Biochemist: The target is a CdiI immunity protein domain-containing protein from Paenibacillus.

Target sequence: MSEDNFVTFEHYMAMYSVNNNLPPSLERLVEHFELYRTMESNEIVHELIKQIVLFKNHEFTSELVEILEMYGNGISLEQFRVLIDPLINAISK

Starting nanobody, numbered sequentially: QVQLVESGGGLVQAGGSLRLSCAASGRTAILGTMGWFRQAPGKEREFVAAISRLLRSTYYADSVKGRFTISRDNAKNTVYLQMNSLKPEDTAVYYCAAGLSFASPLTNPDDANYWGQGTQVTVSS

Modelled complex:
Amino acid sequence: MSEDNFVTFEHYMAMYSVNNNLPPSLERLVEHFELYRTMESNEIVHELIKQIVLFKNHEFTSELVEILEMYGNGISLEQFRVLIDPLINAISK
Amino acid sequence: QVQLVESGGGLVQAGGSLRLSCAASGRTAILGTMGWFRQAPGKEREFVAAISRLLRSTYYADSVKGRFTISRDNAKNTVYLQMNSLKPEDTAVYYCAAGLSFASPLTNPDDANYWGQGTQVTVSS
Repeated sequence: MSEDNFVTFEHYMAMYSVNNNLPPSLERLVEHFELYRTMESNEIVHELIKQIVLFKNHEFTSELVEILEMYGNGISLEQFRVLIDPLINAISK
Repeated sequence: QVQLVESGGGLVQAGGSLRLSCAASGRTAILGTMGWFRQAPGKEREFVAAISRLLRSTYYADSVKGRFTISRDNAKNTVYLQMNSLKPEDTAVYYCAAGLSFASPLTNPDDANYWGQGTQVTVSS
């Protein structure tokens, strides 16, 4: 849904922040993704990946910043962007 | 952590209507599905209705289908149960429930991660 472009990513990050006290790293995000896929259907997991992909082109930066400020455990936008491509590669296999 | 608070219960005559509300507070972004269960005296807690946060899915018990409508407020964090054509058999404590998963329809009480305190609905004949 266009109105809910990032609901699934927000959910994923909110749960990350409950389960982890540290800023995201590639390893921690991949580990969290594997846990997430055990609780969600393949359809929801694919939706998560689609939402993460939207951040690759520097679109929706304000939405990303808002979510990271709430649930990113102190990670900066610049630090998170370094993780996007390797994260997508790791979780899309 | 998440807290759920129900309101809107009461006494109503058969054929009447009530609207229940459930307000969620705290880290509500972790919630995937919210809904309602009910428990009559001497019976087990049973599923009534649930709605996905994505608004693509609503689920109803057969006994309430067509009479009850679950909805979500655009202001977020509040779910409603509109109960029409109430029958004495609908008399129960109604509990708001929430689960973490979008994929789980919250039809089994074991799927609920959070519960409200319950609100009494009494339907007199």

Structural biologist: All the structures and binding effects we discuss are computed predictions, not measurements.

Biochemist: What do the binder substitutions L54I, L100V and A103N do together?

Structural biologist: That variant scores below the starting design. In CDR3, N103 adds hydrogen bonds to target E40 and S41, and V100 keeps the backbone bond to target H11. In CDR2, however, position 54 trades target V7 and I44 for T8, and binder R53 loses its salt bridge to target E10. Those losses may outweigh the gains.

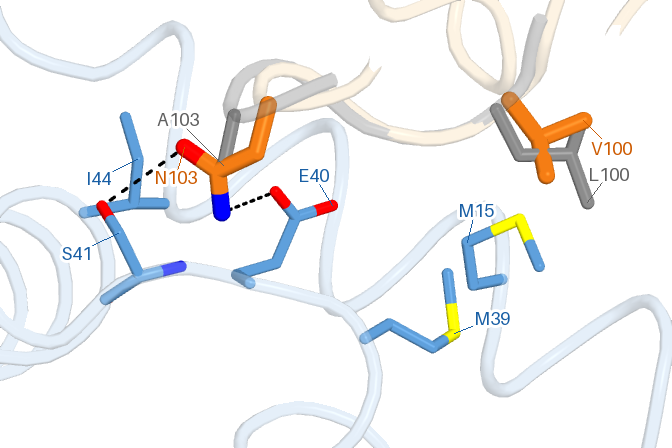
A103N and L100V near target M15, E40 and S41, with old side chains gray, new ones orange and target residues blue. In every panel, a dashed line is a polar contact in that particular model; the description keeps to bonds found in a majority of the models.

Biochemist: What about L31G, L100G and F102A?

Structural biologist: The calculation strongly disfavors them and finds no reliable binding pose. In the starting design, the F102 ring in CDR3 lies against target V7, T8, H11, E40 and I44. Removing it probably costs much of that packing, and the glycines may loosen their loops, but the effects can't be separated.

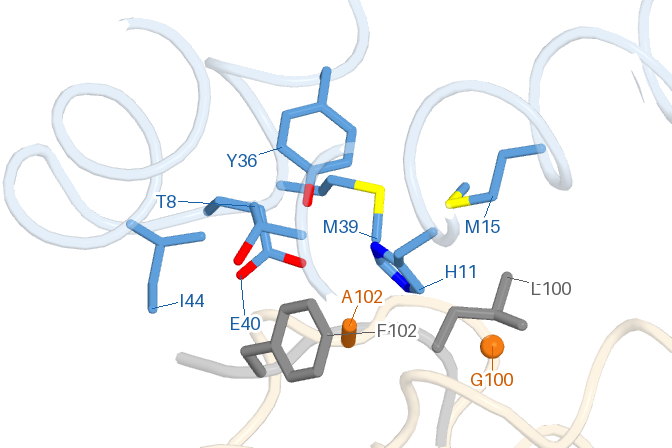
F102A and L100G, overlaid on the earlier pose, near target T8, H11 and I44.

Biochemist: And I30Q, L31S and L54Y?

Structural biologist: They are expected to reduce affinity greatly, and the binder's placement becomes uncertain. Binder I30 in CDR1 normally rests on target A14 and M15, a nonpolar patch that may suit glutamine poorly. The other substitutions could also contribute.

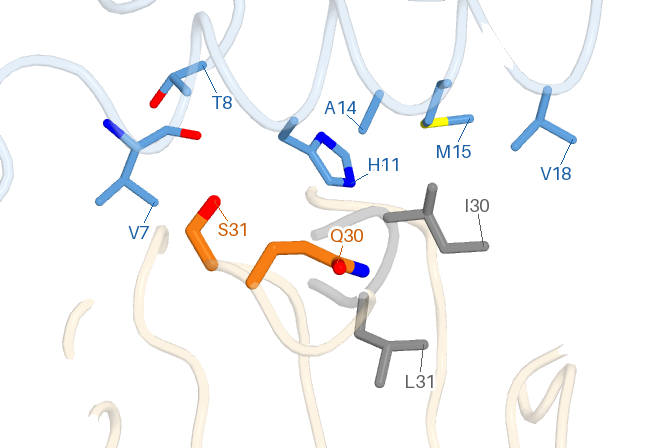
I30Q and L31S, overlaid on the earlier pose, near target H11, A14 and M15.

Biochemist: How does F102Y fare alone?

Structural biologist: It underperforms in silico. Tyrosine keeps the backbone hydrogen bond to target E40 and still meets H11 and I44, but no longer packs against V7, T8 or E40. I infer that this site fits a plain phenyl ring better than one bearing a hydroxyl.

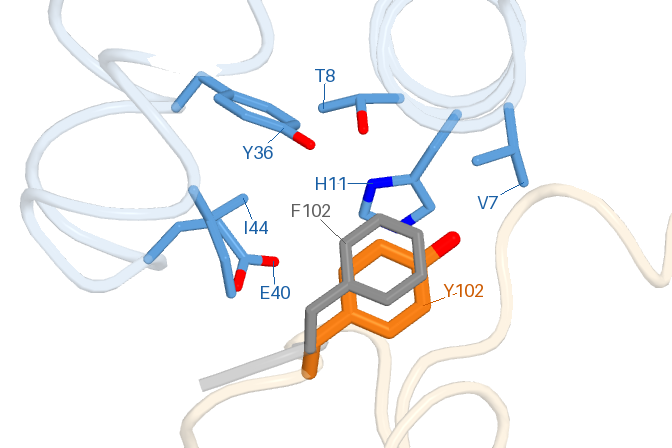
F102Y among target V7, T8, H11, E40 and I44.

Biochemist: And L31Y alone?

Structural biologist: It scores far below the starting design. Either side chain at this CDR1 position only grazes target H11, so the contacts don't explain the drop.

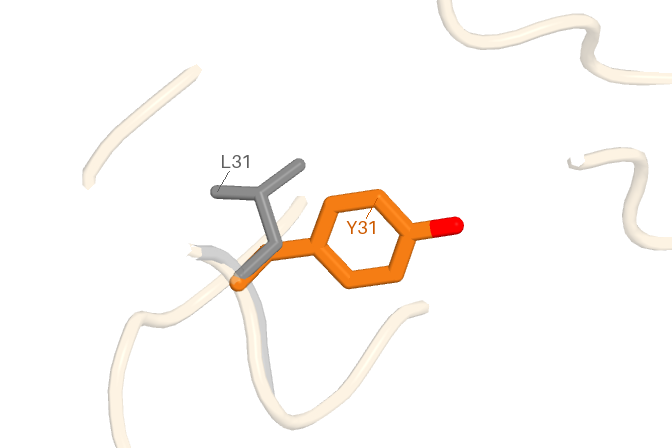
L31Y, with no target residue near enough to draw.

Biochemist: What happens with R27N, L100H and F102K?

Structural biologist: The combination is expected to hurt. In CDR1, N27 loses arginine's hydrogen bond to target S17. Binder H100 and K102 keep their backbone bonds, but lysine packs only against target I44. CDR2 gains contacts with target D4, H11 and E43, while binder S101 and A103 lose hydrogen bonds to target E40. The new contacts apparently don't compensate.

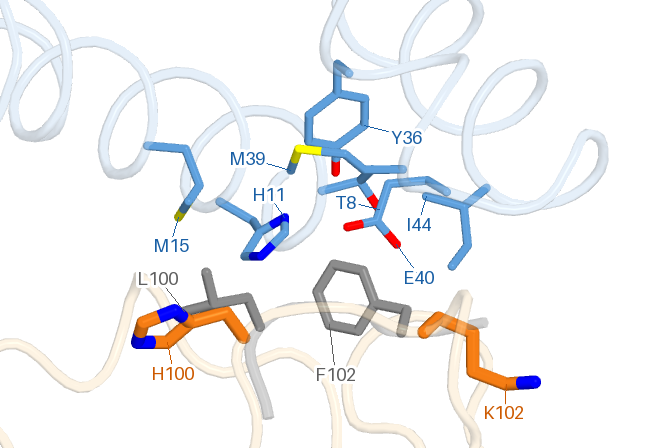
F102K and L100H near target H11, M15, E40 and I44.

Biochemist: What does A103S do?

Structural biologist: It is expected to enhance affinity, and this variant becomes the current lead. Serine retains alanine's backbone bond to target E40 and its packing against E40 and S41. It adds hydrogen bonds to both, and to the S41 backbone. A small hydroxyl seems well matched to this polar target loop.

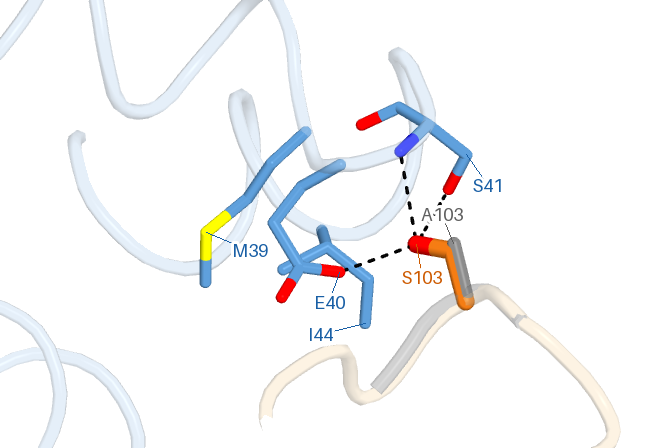
A103S beside target M39, E40, S41 and I44.

Biochemist: On that lead, what about R27K, R53K and S103D?

Structural biologist: The calculation disfavors them. Binder K27 preserves the contacts with target S17 and V18, but K53 loses the salt bridge to target E10. Binder D103 still bonds to target S41, yet puts a negative charge beside E40. Repulsion and the missing bridge are both plausible causes.

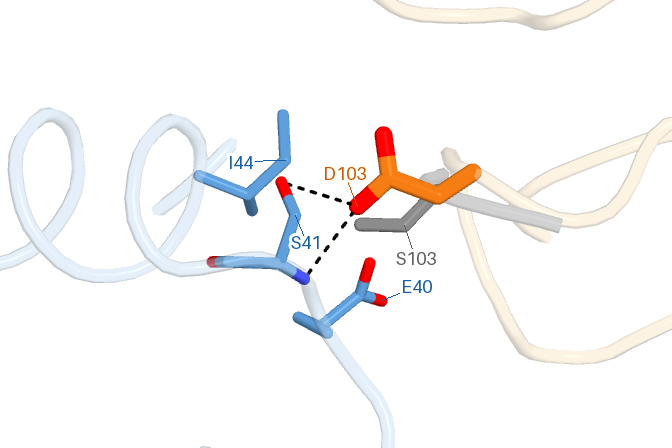
S103D beside target E40, S41 and I44.

Biochemist: And I30V?

Structural biologist: It scores about level with the current lead and isn't kept. Valine makes the same backbone bond to target H11 and the same contacts with A14 and M15, so isoleucine's extra carbon appears dispensable.

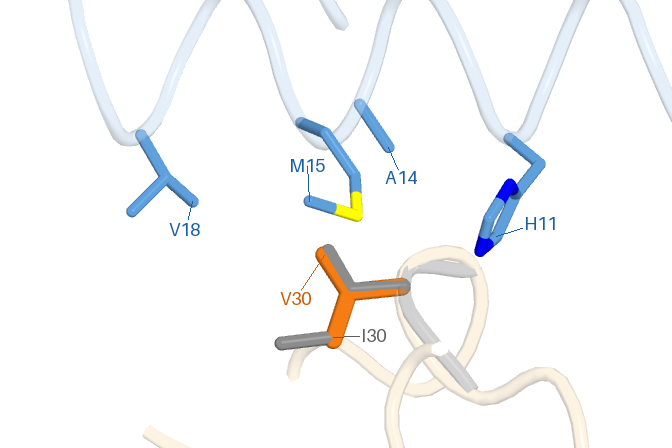
I30V near target H11, A14, M15 and V18.

Biochemist: What if I30V comes with L55G and R56G?

Structural biologist: That variant outperforms the current lead in silico and replaces it, carrying A103S along. V30 keeps isoleucine's contacts. In CDR2, the glycines give up L55's packing against target I44 and R56's salt bridge to target D4, and binder F102 also stops packing against target E40. Since I30V alone is neutral, the glycine pair probably matters, perhaps by letting the loop relax, but the contacts don't explain the gain.

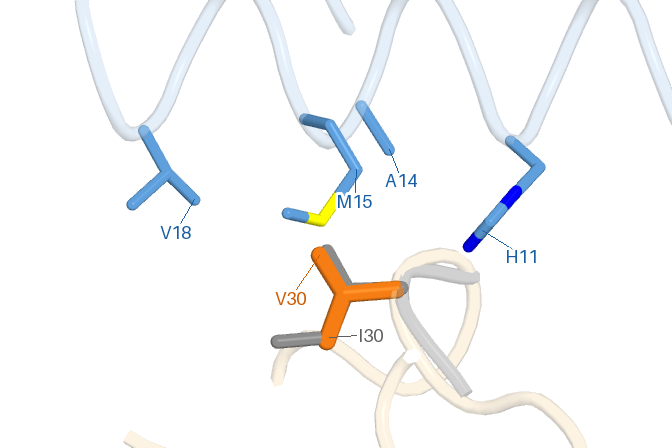
I30V in this variant, with target H11, A14, M15 and V18.

Biochemist: From there, how do L31I, F102Y and S103D fare?

Structural biologist: They score far below the current lead, with no dependable model of the complex. Tyrosine at 102 is already disfavored alone, and aspartate at 103 could again repel target E40, though neither can be singled out here.

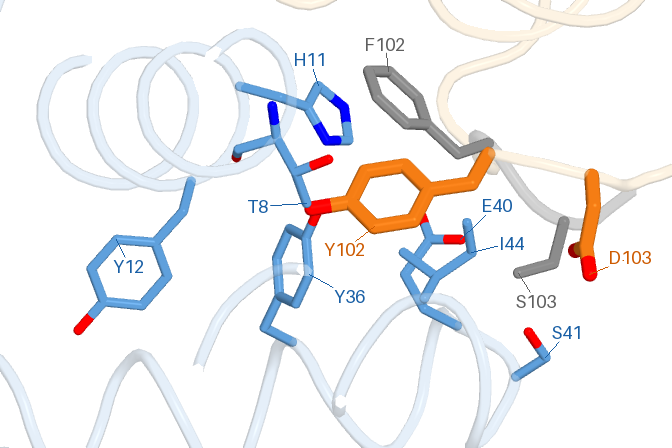
F102Y and S103D, overlaid on the earlier pose, near target H11, E40 and S41.

Biochemist: What about A29P?

Structural biologist: It is expected to reduce affinity. Alanine in this CDR1 position sits against target E10 and Y71, whereas proline only brushes A14. Binder T28 gains a backbone bond to target Y71, but binder R27 loses its bond to target S17, and binder V30 shifts its packing from target A14 and M15 to E10 and H11. Proline's constrained backbone seems to reposition the loop.

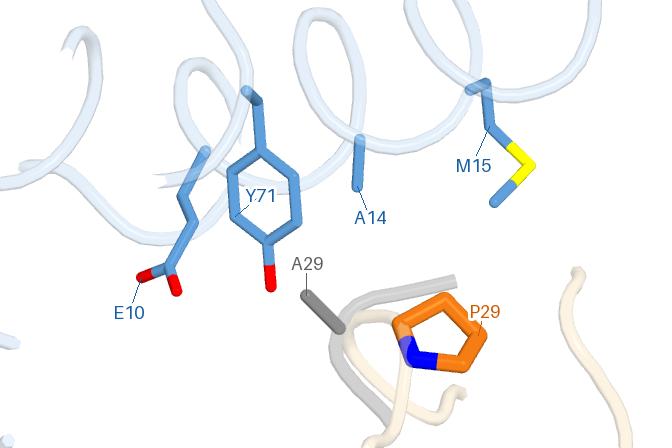
A29P near target E10, A14, M15 and Y71.

Biochemist: And A29P together with S101I and F102Y?

Structural biologist: That set underperforms badly in silico, and no convincing pose emerges. Two of the substitutions are individually disfavored. In the current lead, S101 hydrogen-bonds to target E40 and the M39 backbone, and isoleucine has no hydroxyl to offer them.

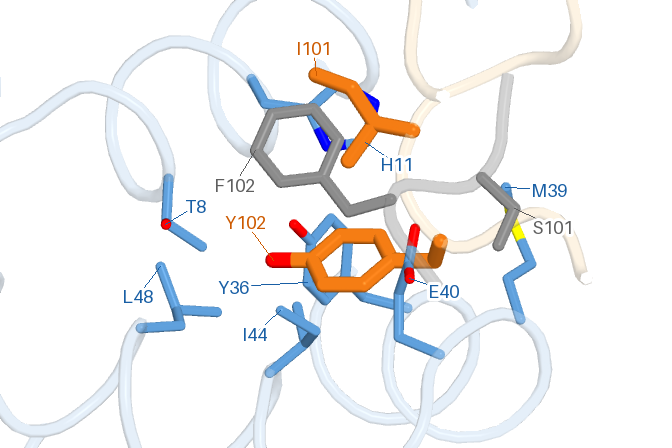
F102Y and S101I, overlaid on the earlier pose, near target H11, M39 and E40.

Biochemist: What comes of L100H, F102N and S103H?

Structural biologist: They are expected to hurt severely, leaving the binding geometry unresolved. In the current lead, L100 touches target M15, and F102 covers target V7, T8, H11 and I44. Polar replacements may weaken that packing, while histidine may be too bulky at 103.

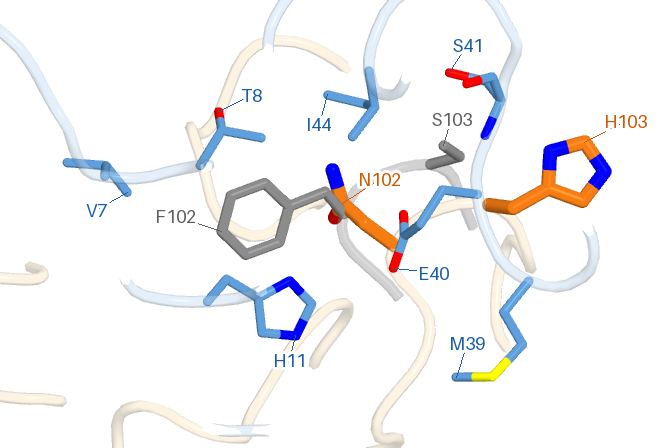
S103H and F102N near target H11, E40, S41 and I44.

Biochemist: How about A29I, L31T and F102Q?

Structural biologist: This variant is strongly disfavored by the calculation. Its pose is too uncertain to read contacts from. Losing the ring at 102 is one plausible cause, and disturbing CDR1 is another.

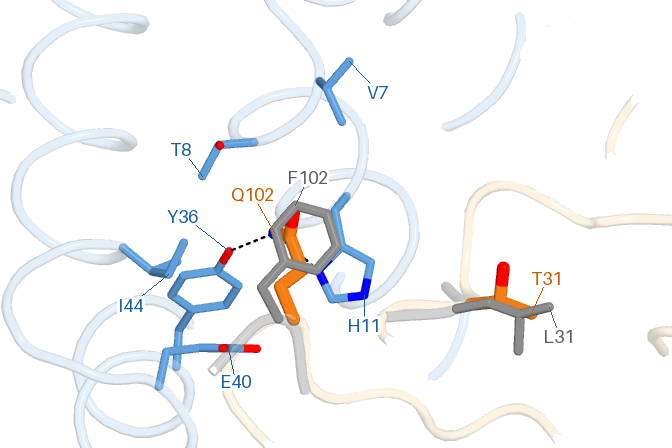
F102Q and L31T near target V7, T8, H11 and I44.

Biochemist: What does A29E do?

Structural biologist: It scores far below the current lead. Glutamate keeps contact with target Y71 and even adds a hydrogen bond to it, but loses the packing against target E10. A longer, negatively charged side chain is probably a poor neighbor for that acidic residue.

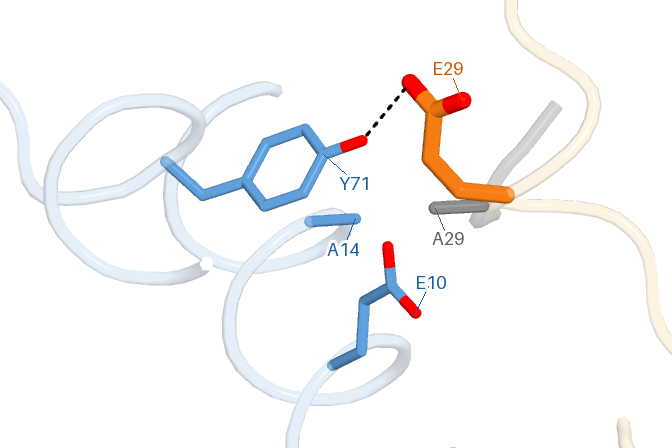
A29E near target E10, A14 and Y71.

Biochemist: And V30Y, S101N and S103G?

Structural biologist: They are expected to reduce affinity sharply, and the binder can't be placed with confidence. Tyrosine may crowd target A14 and M15, while replacing both serines may disrupt the hydrogen bonds to target M39, E40 and S41.

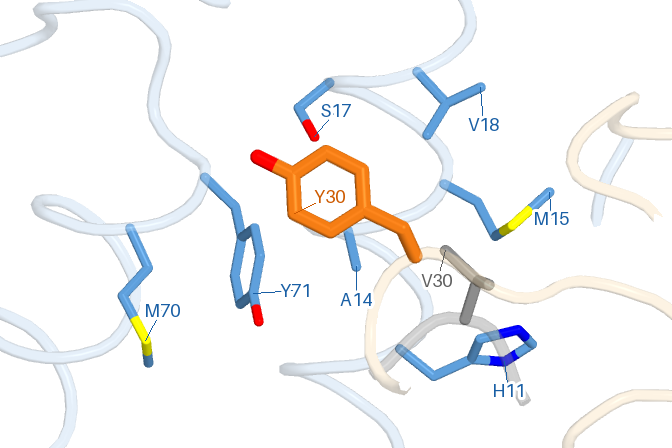
V30Y near target H11, A14, M15 and Y71.

Biochemist: Which design comes out best overall?

Structural biologist: The one carrying I30V, L55G, R56G and A103S. It scores far above the starting design, although its interface is predicted with only moderate confidence.

Final sequence: QVQLVESGGGLVQAGGSLRLSCAASGRTAVLGTMGWFRQAPGKEREFVAAISRLGGSTYYADSVKGRFTISRDNAKNTVYLQMNSLKPEDTAVYYCAAGLSFSSPLTNPDDANYWGQGTQVTVSS

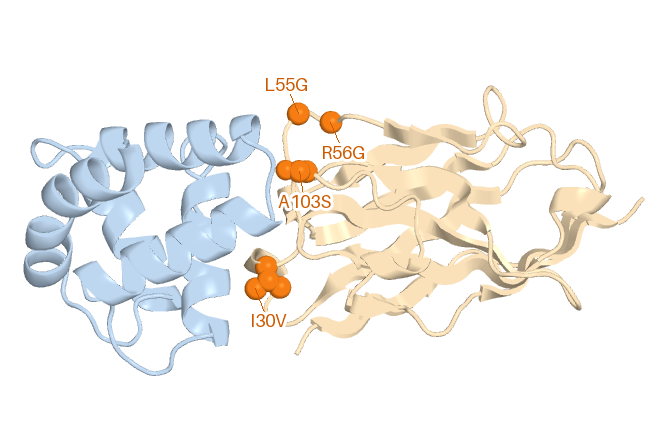
The whole final complex, with the target pale blue, the binder pale orange and side chains that differ from the start as orange spheres.

Biochemist: So what does this target want from a binder?

Structural biologist: The predictions favor an interface carried by CDR3 and CDR1. In CDR3, they favor phenylalanine at 102 against target V7, T8, H11 and I44, flanked by serines at 101 and 103 that hydrogen-bond to the target stretch from M39 to S41. Binder L100 adds a backbone bond to target H11 and nonpolar contact with M15.

In CDR1, they favor a small alanine at 29 beside target E10 and Y71, valine or isoleucine at 30 against target A14 and M15, and a long hydrogen-bond donor such as arginine at 27 for target S17. Leucine at 31 is best retained despite its slight contact, whereas the CDR2 side chains at 55 and 56 can go.

Single substitutions argue against tyrosine at 31 or 102 and proline or glutamate at 29. Combined ones suggest, less firmly, avoiding polar replacements at 102 and an acidic residue at 103 next to target E40.